# Mutating a minibinder against a DUF3127 domain-containing protein

The target is a DUF3127 domain-containing protein.

Target sequence: MEIKGKVHEIGALQQVSETFKKRDLIIEYAENPTYPEYIRFEALQDKTALFDSLKTGDDVEVSFNLRGRPWTDKTGKTSYFNSLVVWRINALTNAGAAASTPAYAPPADLNNTAAEEDDLPF

Starting binder: GPPTDYDVYLMMFQLRQMLEADPGNAERVLSLLEYNIDEVRRAARRAGNAVLMREYIEMIREVRRMLAQ

This is the structural model for those sequences.
Amino acid sequence: MEIKGKVHEIGALQQVSETFKKRDLIIEYAENPTYPEYIRFEALQDKTALFDSLKTGDDVEVSFNLRGRPWTDKTGKTSYFNSLVVWRINALTNAGAAASTPAYAPPADLNNTAAEEDDLPF
Amino acid sequence: GPPTDYDVYLMMFQLRQMLEADPGNAERVLSLLEYNIDEVRRAARRAGNAVLMREYIEMIREVRRMLAQ
């Protein structure tokens, strides 16, 4: 899925855990300029580097996957946590904008960690 | 399909934001964490991510401490 918008805020790298990092990006989406929407996207792991070349005010096309998962508690109440996970950004505002970020085929699985299964402590 | 370790990390992150916005959410957050512990354990095992499981249990302990005050 793709949208075009203006970079409003570029989040700092968040080291959420020892093995998980993310970075937020706020895009101003204003097909109606009177009523802009401010949409939070996130990049996970090595995709956090996609934001390194961005500046506030840049016009961009953001390619993303919708991720959503229900989590139910013991009372039967369900919470829905949605994420807009970035896999590509194209700058639209300068002569080098088409000089590519590498295009990945969506929807790529971002988990590529190889790990031992037999010796888990739990 | 079943959750990945990234799905669990995203849930944990969002639950921390709920607690930061309103500490009164602590009972709801704990209920969700405790109920899903077996699914999280399975996700951590599939990913080979023992760190996730340790951090998940520590988050449960942190929220329990908040509620005991």
């Amino acid at each position: 899925m793709e949208i075009k918008g203006k970079v409003h805020e570029i989040g700092a790298l968040q080291q959420v855990s020892e093995t998980f990092k993310k970075r937020d990006l706020i895009i101003e989406y204003a097909e109606n300029p009177t009523y802009p929407e401010y949409i939070r996207f996130e990049a996970l792991q090595d995709k956090t580097a996609l934001f390194d070349s961005l500046k506030t005010g840049d016009d961009v096309e953001v390619s993303f996957n919708l991720r959503g998962r229900p989590w139910t508690d013991k009372t039967g109440k369900t919470s829905y946590f949605n994420s807009l996970v970035v896999w590509r950004i194209n700058a639209l505002t300068n002569a080098g904008a088409a000089a590519s970020t590498p295009a990945y085929a969506p929807p790529a699985d971002l988990n590529n960690t190889a790990a031992e299964e037999d010796d888990l402590p739990f | 399909g079943p959750p990945t370790d990234y799905d669990v990390y995203l849930m944990m992150f969002q639950l921390r934001q709920m607690l930061e916005a309103d500490p009164g959410n602590a009972e709801r957050v704990l209920s969700l964490l405790e109920y899903n512990i077996d699914e999280v354990r399975r996700a951590a095992r599939r990913a080979g991510n023992a760190v996730l499981m340790r951090e998940y249990i520590e988050m449960i302990r942190e929220v329990r401490r908040m509620l005991a005050q």

All structures and binding changes here are computational predictions, and none has been measured in the lab.

## 1. Q14→M

We begin with Q14→M, using the starting binder as the template. Binder Q14, in helix 1, lies against target F81 and hydrogen-bonds to the backbone of target N82. The predicted outcome is essentially no change in binding. Methionine keeps the F81 contact without the hydrogen bond, and binder S31 slips off target K74. That hydrogen bond seems dispensable, and the template stays.

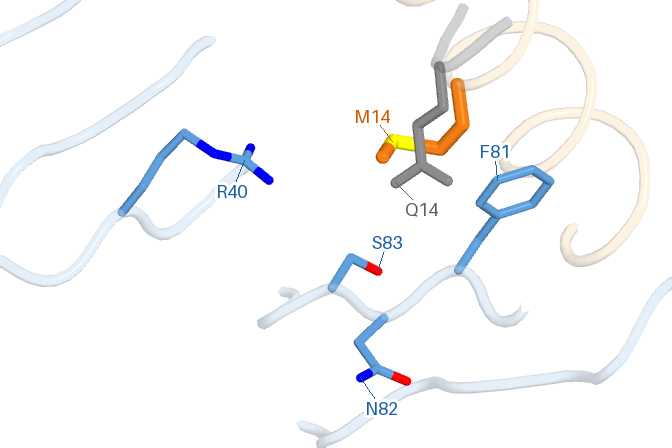
Q14→M near target F81, N82 and S83, with the old side chain gray, the new one orange and target residues blue. Here and below, any dashes link polar atoms that lie close in one sampled model; the description keeps to bonds found in a majority of the models.

## 2. L32→F

Binder L32, in helix 2, rests on target W71. In the model, L32→F appears to compromise binding. The ring touches more of the target, adding T72, D73 and S79, but binder M18 loses target F81. The extra bulk probably disturbs the neighboring packing, so leucine stays.

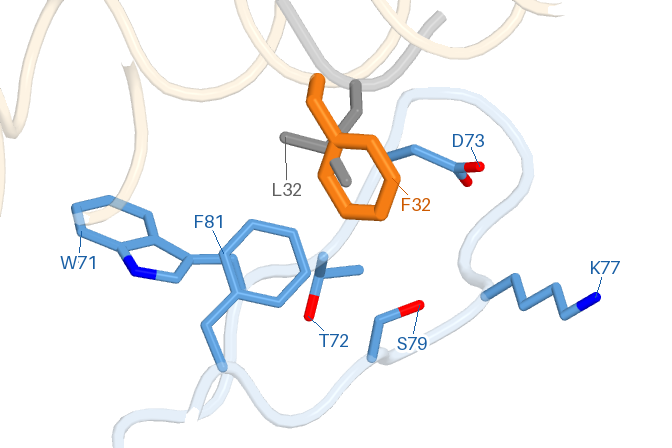
L32→F among target W71, T72, D73, S79 and F81.

## 3. A47→F

A47, also in the binder's second helix, has no lasting contact with the target. For A47→F, the computed binding is about the same. The ring finds no regular partner either, so the added hydrophobic surface presumably has nothing to bury itself against.

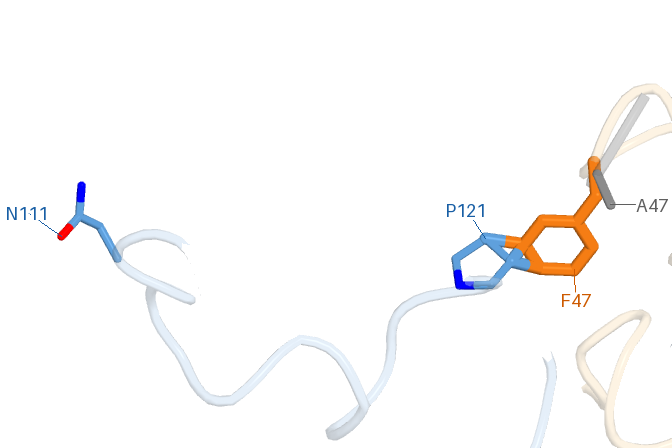
A47→F with target N111 and P121.

## 4. Q14→V

Q14→V returns to the glutamine that meets target F81 and the N82 backbone. This mutant is expected to bind worse than the template. Valine still touches F81 and binder Y6 picks up target L44, but binder M18 comes away from F81.

Methionine gave up the same hydrogen bond at no apparent cost, so I suspect shape. Valine is short, β-branched and less comfortable in a helix than either longer residue. We keep glutamine.

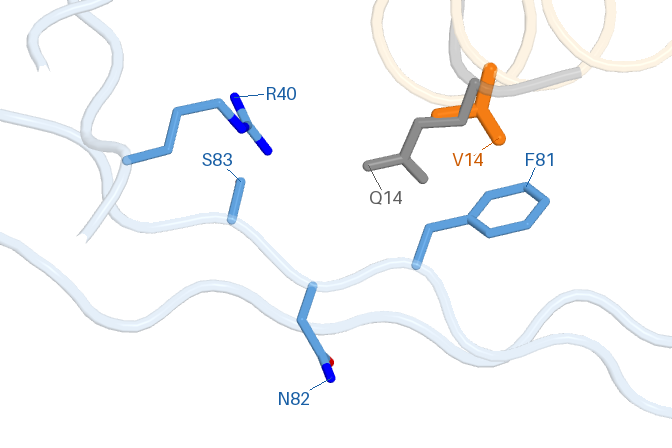
Q14→V beside target R40, F81, N82 and S83.

## 5. R41→K

R41→K exchanges positive side chains at a helix 2 position that does not consistently reach the target. The predicted effect on binding is neutral. Lysine stays clear of the interface too, and with the charge conserved there is little for the target to notice.

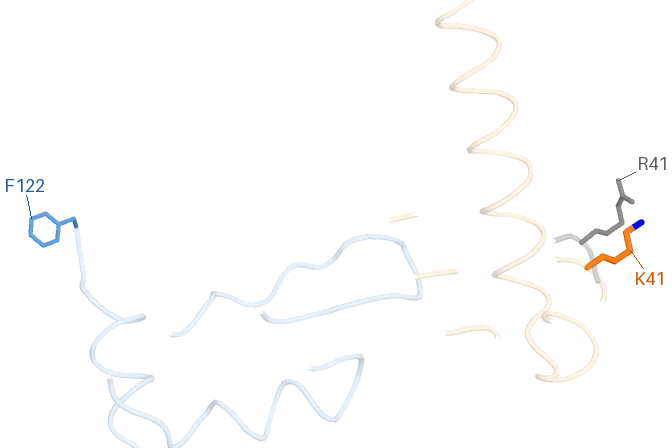
R41→K with target F122.

## 6. P3→W

Next comes P3→W, in the binder's N-terminal loop, where proline sits against target R69 and W71. The predicted result is a decline in binding. Tryptophan meets the same residues, and binder Y6 gains target L44, so the contacts offer no clear explanation. The large indole may fit awkwardly while adding no hydrogen bond in return. Proline remains.

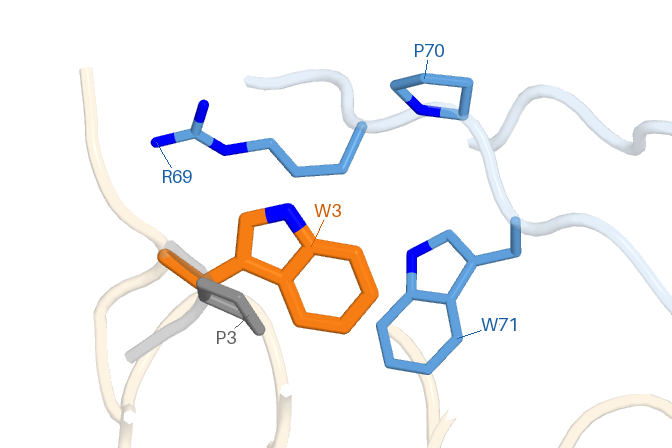
P3→W against target R69, P70 and W71.

## 7. E34→K

Binder E34, in helix 2, only grazes target K74. By prediction, E34→K appears to weaken binding. The new lysine settles on no target residue, and binder S31 loses its contact with K74. Putting a positive charge near that target lysine plausibly turns a mild attraction into repulsion, and the mutation is dropped.

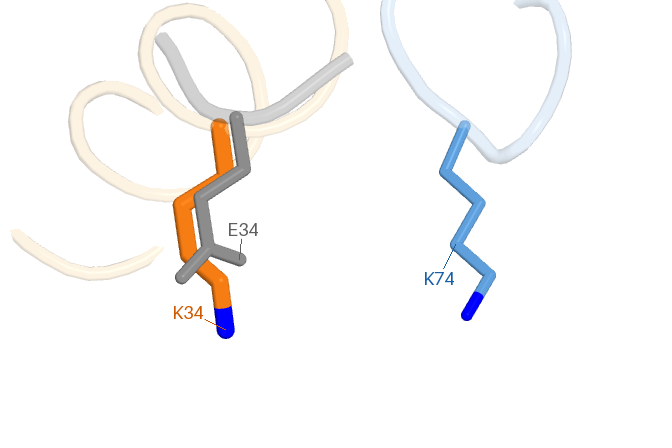
E34→K near target K74.

## 8. A47→M

A47→M places a flexible side chain where the helix 2 alanine stands apart from the target. The calculation gives unaltered binding. Like phenylalanine, methionine forms no persistent contact, which suggests that this position lies outside the binding surface.

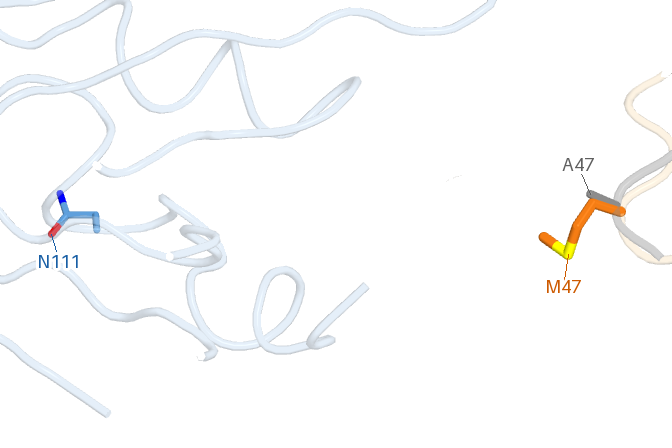
A47→M with target N111.

## 9. M53→V

M53 belongs to binder helix 3 and has no regular partner on the target. After M53→V, the target should be bound about as well as by the template, according to the model. Valine has no partner either, and the smaller side chain apparently leaves the interface undisturbed.

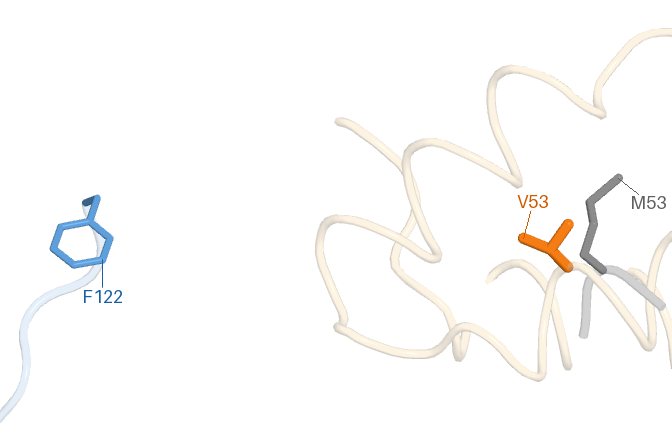
M53→V with target F122.

## 10. D5→N

D5→N removes a negative charge early in helix 1, from an aspartate that does not reliably engage the target. The modelled effect is neutral. Asparagine is equally uninvolved, so this charge probably contributes little to recognition.

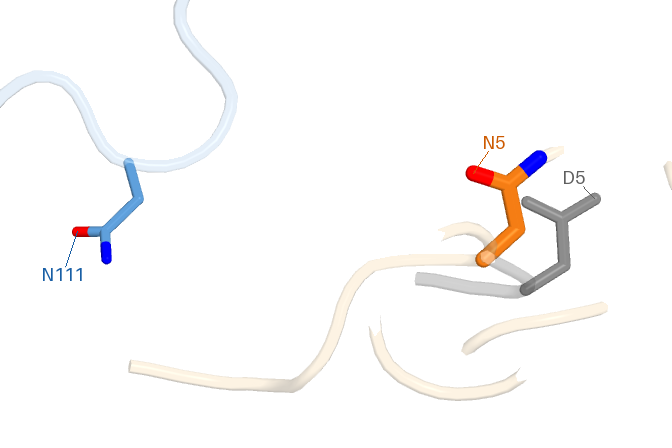
D5→N with target N111.

## 11. V51→I

With V51→I, we enlarge a helix 3 residue that leans on target T19. Predicted binding shows no real change. Isoleucine holds the same contact, and elsewhere binder R28 forms a salt bridge with target D73, without evident benefit. Either branched side chain seems adequate beside this target loop.

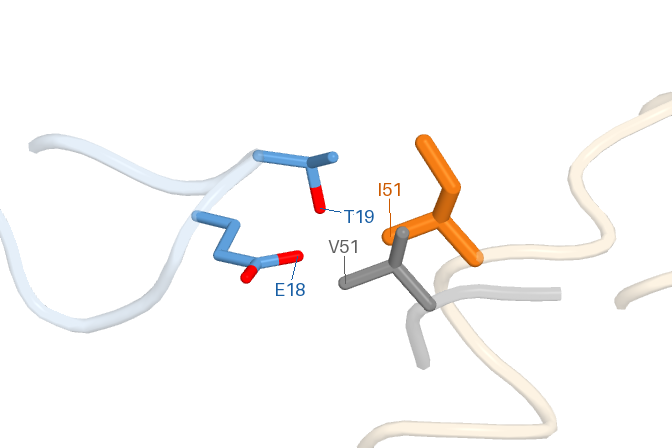
V51→I beside target E18 and T19.

## 12. F13→L

Binder F13, in helix 1, covers target V16 and K22. In the prediction, F13→L appears to be neutral. Leucine reaches both residues, suggesting that this patch of strand needs hydrophobic cover but not necessarily a ring. The template is still the starting binder.

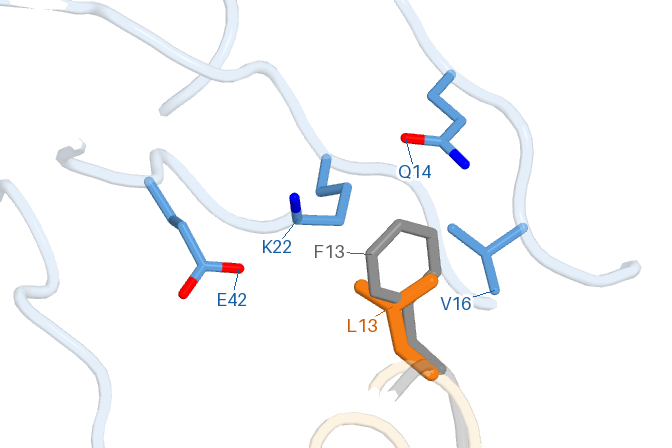
F13→L facing target V16, K22 and E42.

## 13. Y6→E

Binder Y6, near the start of helix 1, lies against target Q45. For Y6→E, the computation gives tighter binding. Glutamate leaves Q45, contacts target L44 and forms a salt bridge with target R67, which binder D7 already engages.

The charge suits that arginine, although the gain could also come from replacing a bulky ring with a slimmer, more flexible side chain. This mutant becomes the template.

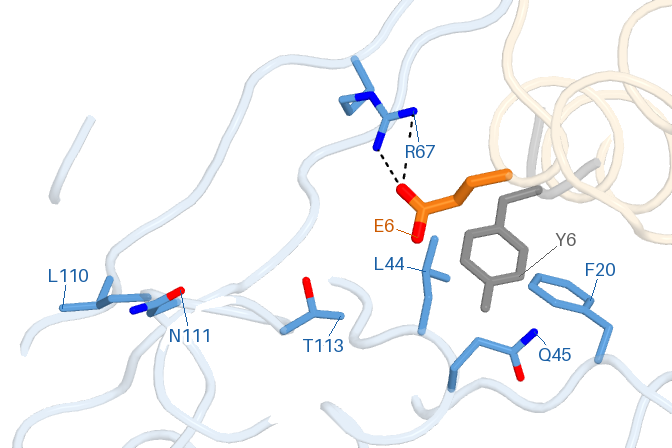
Y6→E among target F20, L44, Q45 and R67.

## 14. N36→P

In helix 2, binder N36 touches target W71 and hydrogen-bonds to the backbone of target T72. Following N36→P, binding is expected to be far worse than with the template. Proline still touches W71, and binder L32 gains target S79, but the hydrogen bond is gone.

Proline also lacks the backbone NH that a helix relies on, so it may distort this part of the binding face. This mutant cannot separate the two effects, and asparagine stays.

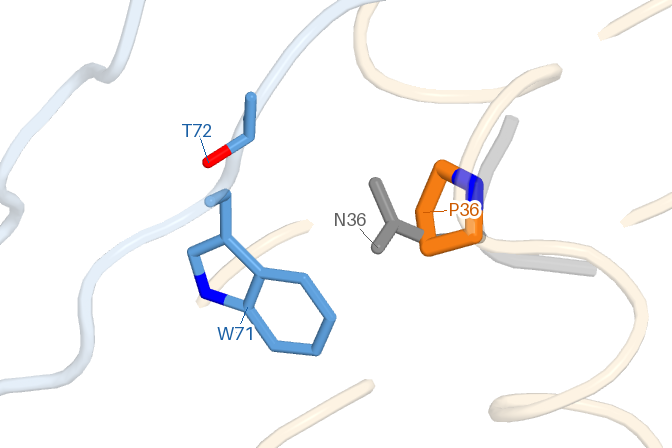
N36→P next to target W71 and T72.

## 15. E6→M

E6→M replaces the new glutamate, which touches target L44 and pairs with target R67. The predicted effect is neutral. Methionine trades the salt bridge for packing across target F20, L44 and Q45, while binder Q14 loses a hydrogen bond it makes to target S83 in this template.

Negative charge therefore seems optional here. Packing may compensate for it, or both residues may simply fit better than tyrosine. We continue with E6.

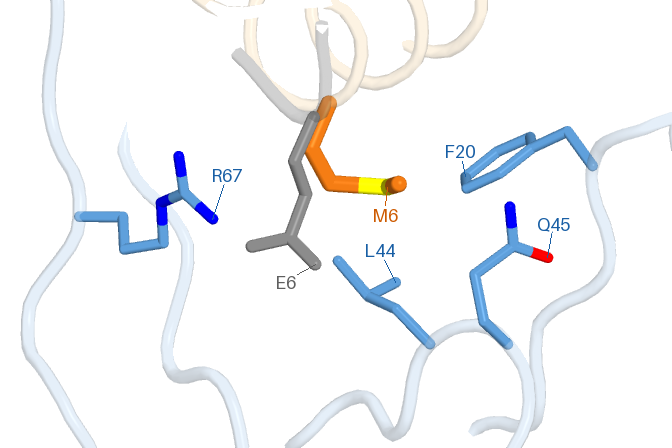
E6→M among target F20, L44, Q45 and R67.

## 16. R28→E

R28→E reverses a charge in helix 2, where the arginine hydrogen-bonds to target S79 and lies against the similarly charged target K77. The computed outcome is about the same binding. Glutamate forms a salt bridge with K77, and binder S31 gains a hydrogen bond to target D73. However, the S79 bond disappears and binder L32 loses target T72 and D73. Gains and losses plausibly cancel, so R28 remains.

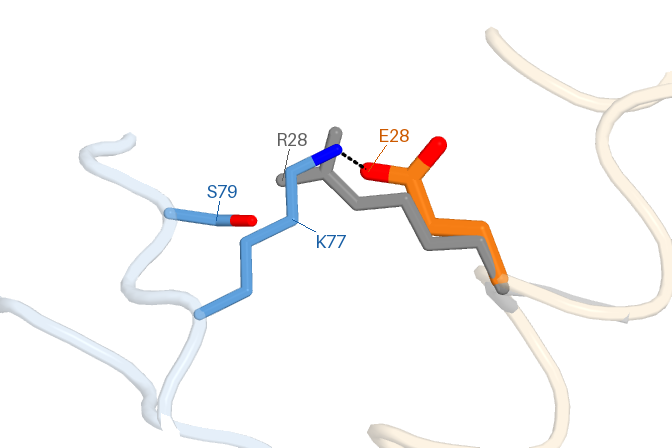
R28→E near target K77 and S79, with the old binder superimposed on the new pose.

## 17. G1→S

The binder's first residue, G1, hydrogen-bonds through its backbone to target R69. As modelled, G1→S appears to leave binding unchanged. Serine makes the same bond, as one might expect of an interaction that needs no side chain.

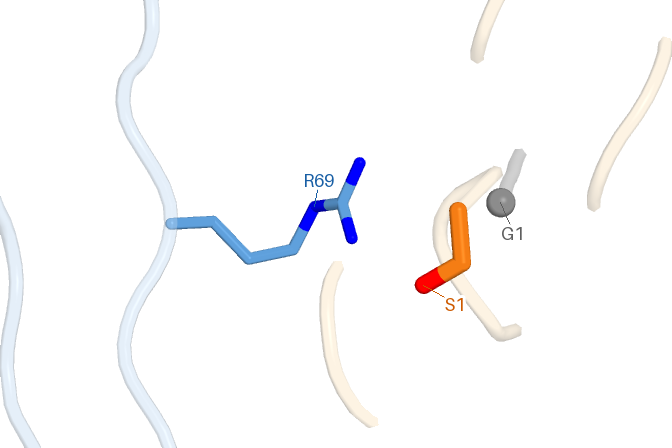
G1→S beside target R69.

## 18. P3→Y

P3→Y revisits the loop proline that rests on target R69 and W71. The computed result is tighter binding than the template's. Tyrosine keeps both contacts and adds a hydrogen bond to the backbone of target P70, although binder Q14 loses its bond to target S83.

Tryptophan fared worse here, so aromatic bulk alone is an unlikely explanation. I would credit a smaller ring with a well-placed hydroxyl, bearing in mind that tryptophan was tried before position 6 changed. The template now carries P3→Y + Y6→E.

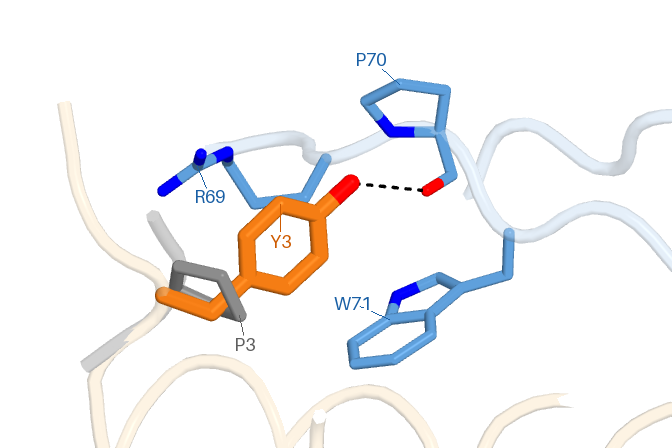
P3→Y against target R69, P70 and W71.

## 19. D7→L

Binder D7, in helix 1, forms salt bridges with target R67 and R69 and also lies against R69. After D7→L, the target is expected to be bound far worse than by the template. Leucine still touches R69 but cannot pair with either arginine. Binder E6 also loses its bridge to R67, and binder Y9 its packing against target T19.

New contacts from binder Y3 and L15 to target W71 do not compensate. The likely problem is that the arginines now face a hydrocarbon where they had a countercharge. We keep aspartate.

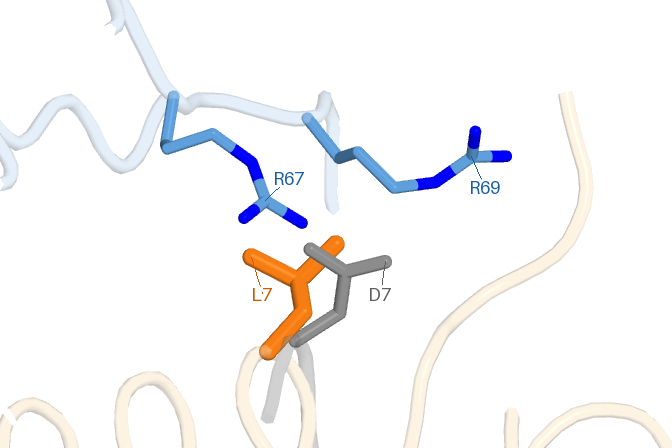
D7→L facing target R67 and R69, with the old binder superimposed on the new pose.

## What this target favors

The best design carries P3→Y + Y6→E. It is predicted to bind far better than the starting binder, and its interface is modelled with confidence.

Final binder: GPYTDEDVYLMMFQLRQMLEADPGNAERVLSLLEYNIDEVRRAARRAGNAVLMREYIEMIREVRRMLAQ

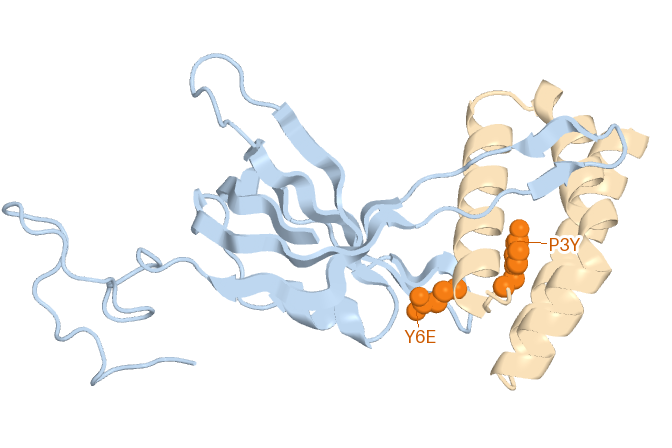
The final complex, with the target pale blue, the binder pale orange and the side chains that differ from the start shown as orange spheres.

The predictions favor an acidic residue at binder position 7, facing target R67 and R69, and a helix-compatible hydrogen-bonding residue such as N36 beside the target T72 backbone. Leucine at the former and proline at the latter give the largest predicted losses. Position 3 does best with tyrosine, which contacts target R69 and W71 and bonds to the P70 backbone. At position 6, glutamate or methionine is preferred to tyrosine.

Much of the remaining interface is packing around target W71 and F81, supplied by binder M11, Q14, L15, M18 and L32. Here the models favor a long side chain at 14, either glutamine or methionine, and leucine at 32. Position 13 accepts either hydrophobic residue examined, as does 51. Binder Y9, L10, S31, Y35, R54 and E55 also meet the target, but their preferences are untested.

The predictions argue against tryptophan at 3, valine at 14, phenylalanine at 32 and lysine at 34, near target K74. They show little to gain from the substitutions tried at 1 and 28, or away from the interface at 5, 41, 47 and 53. Extra contacts appear useful only when the existing charge pairs and packing survive.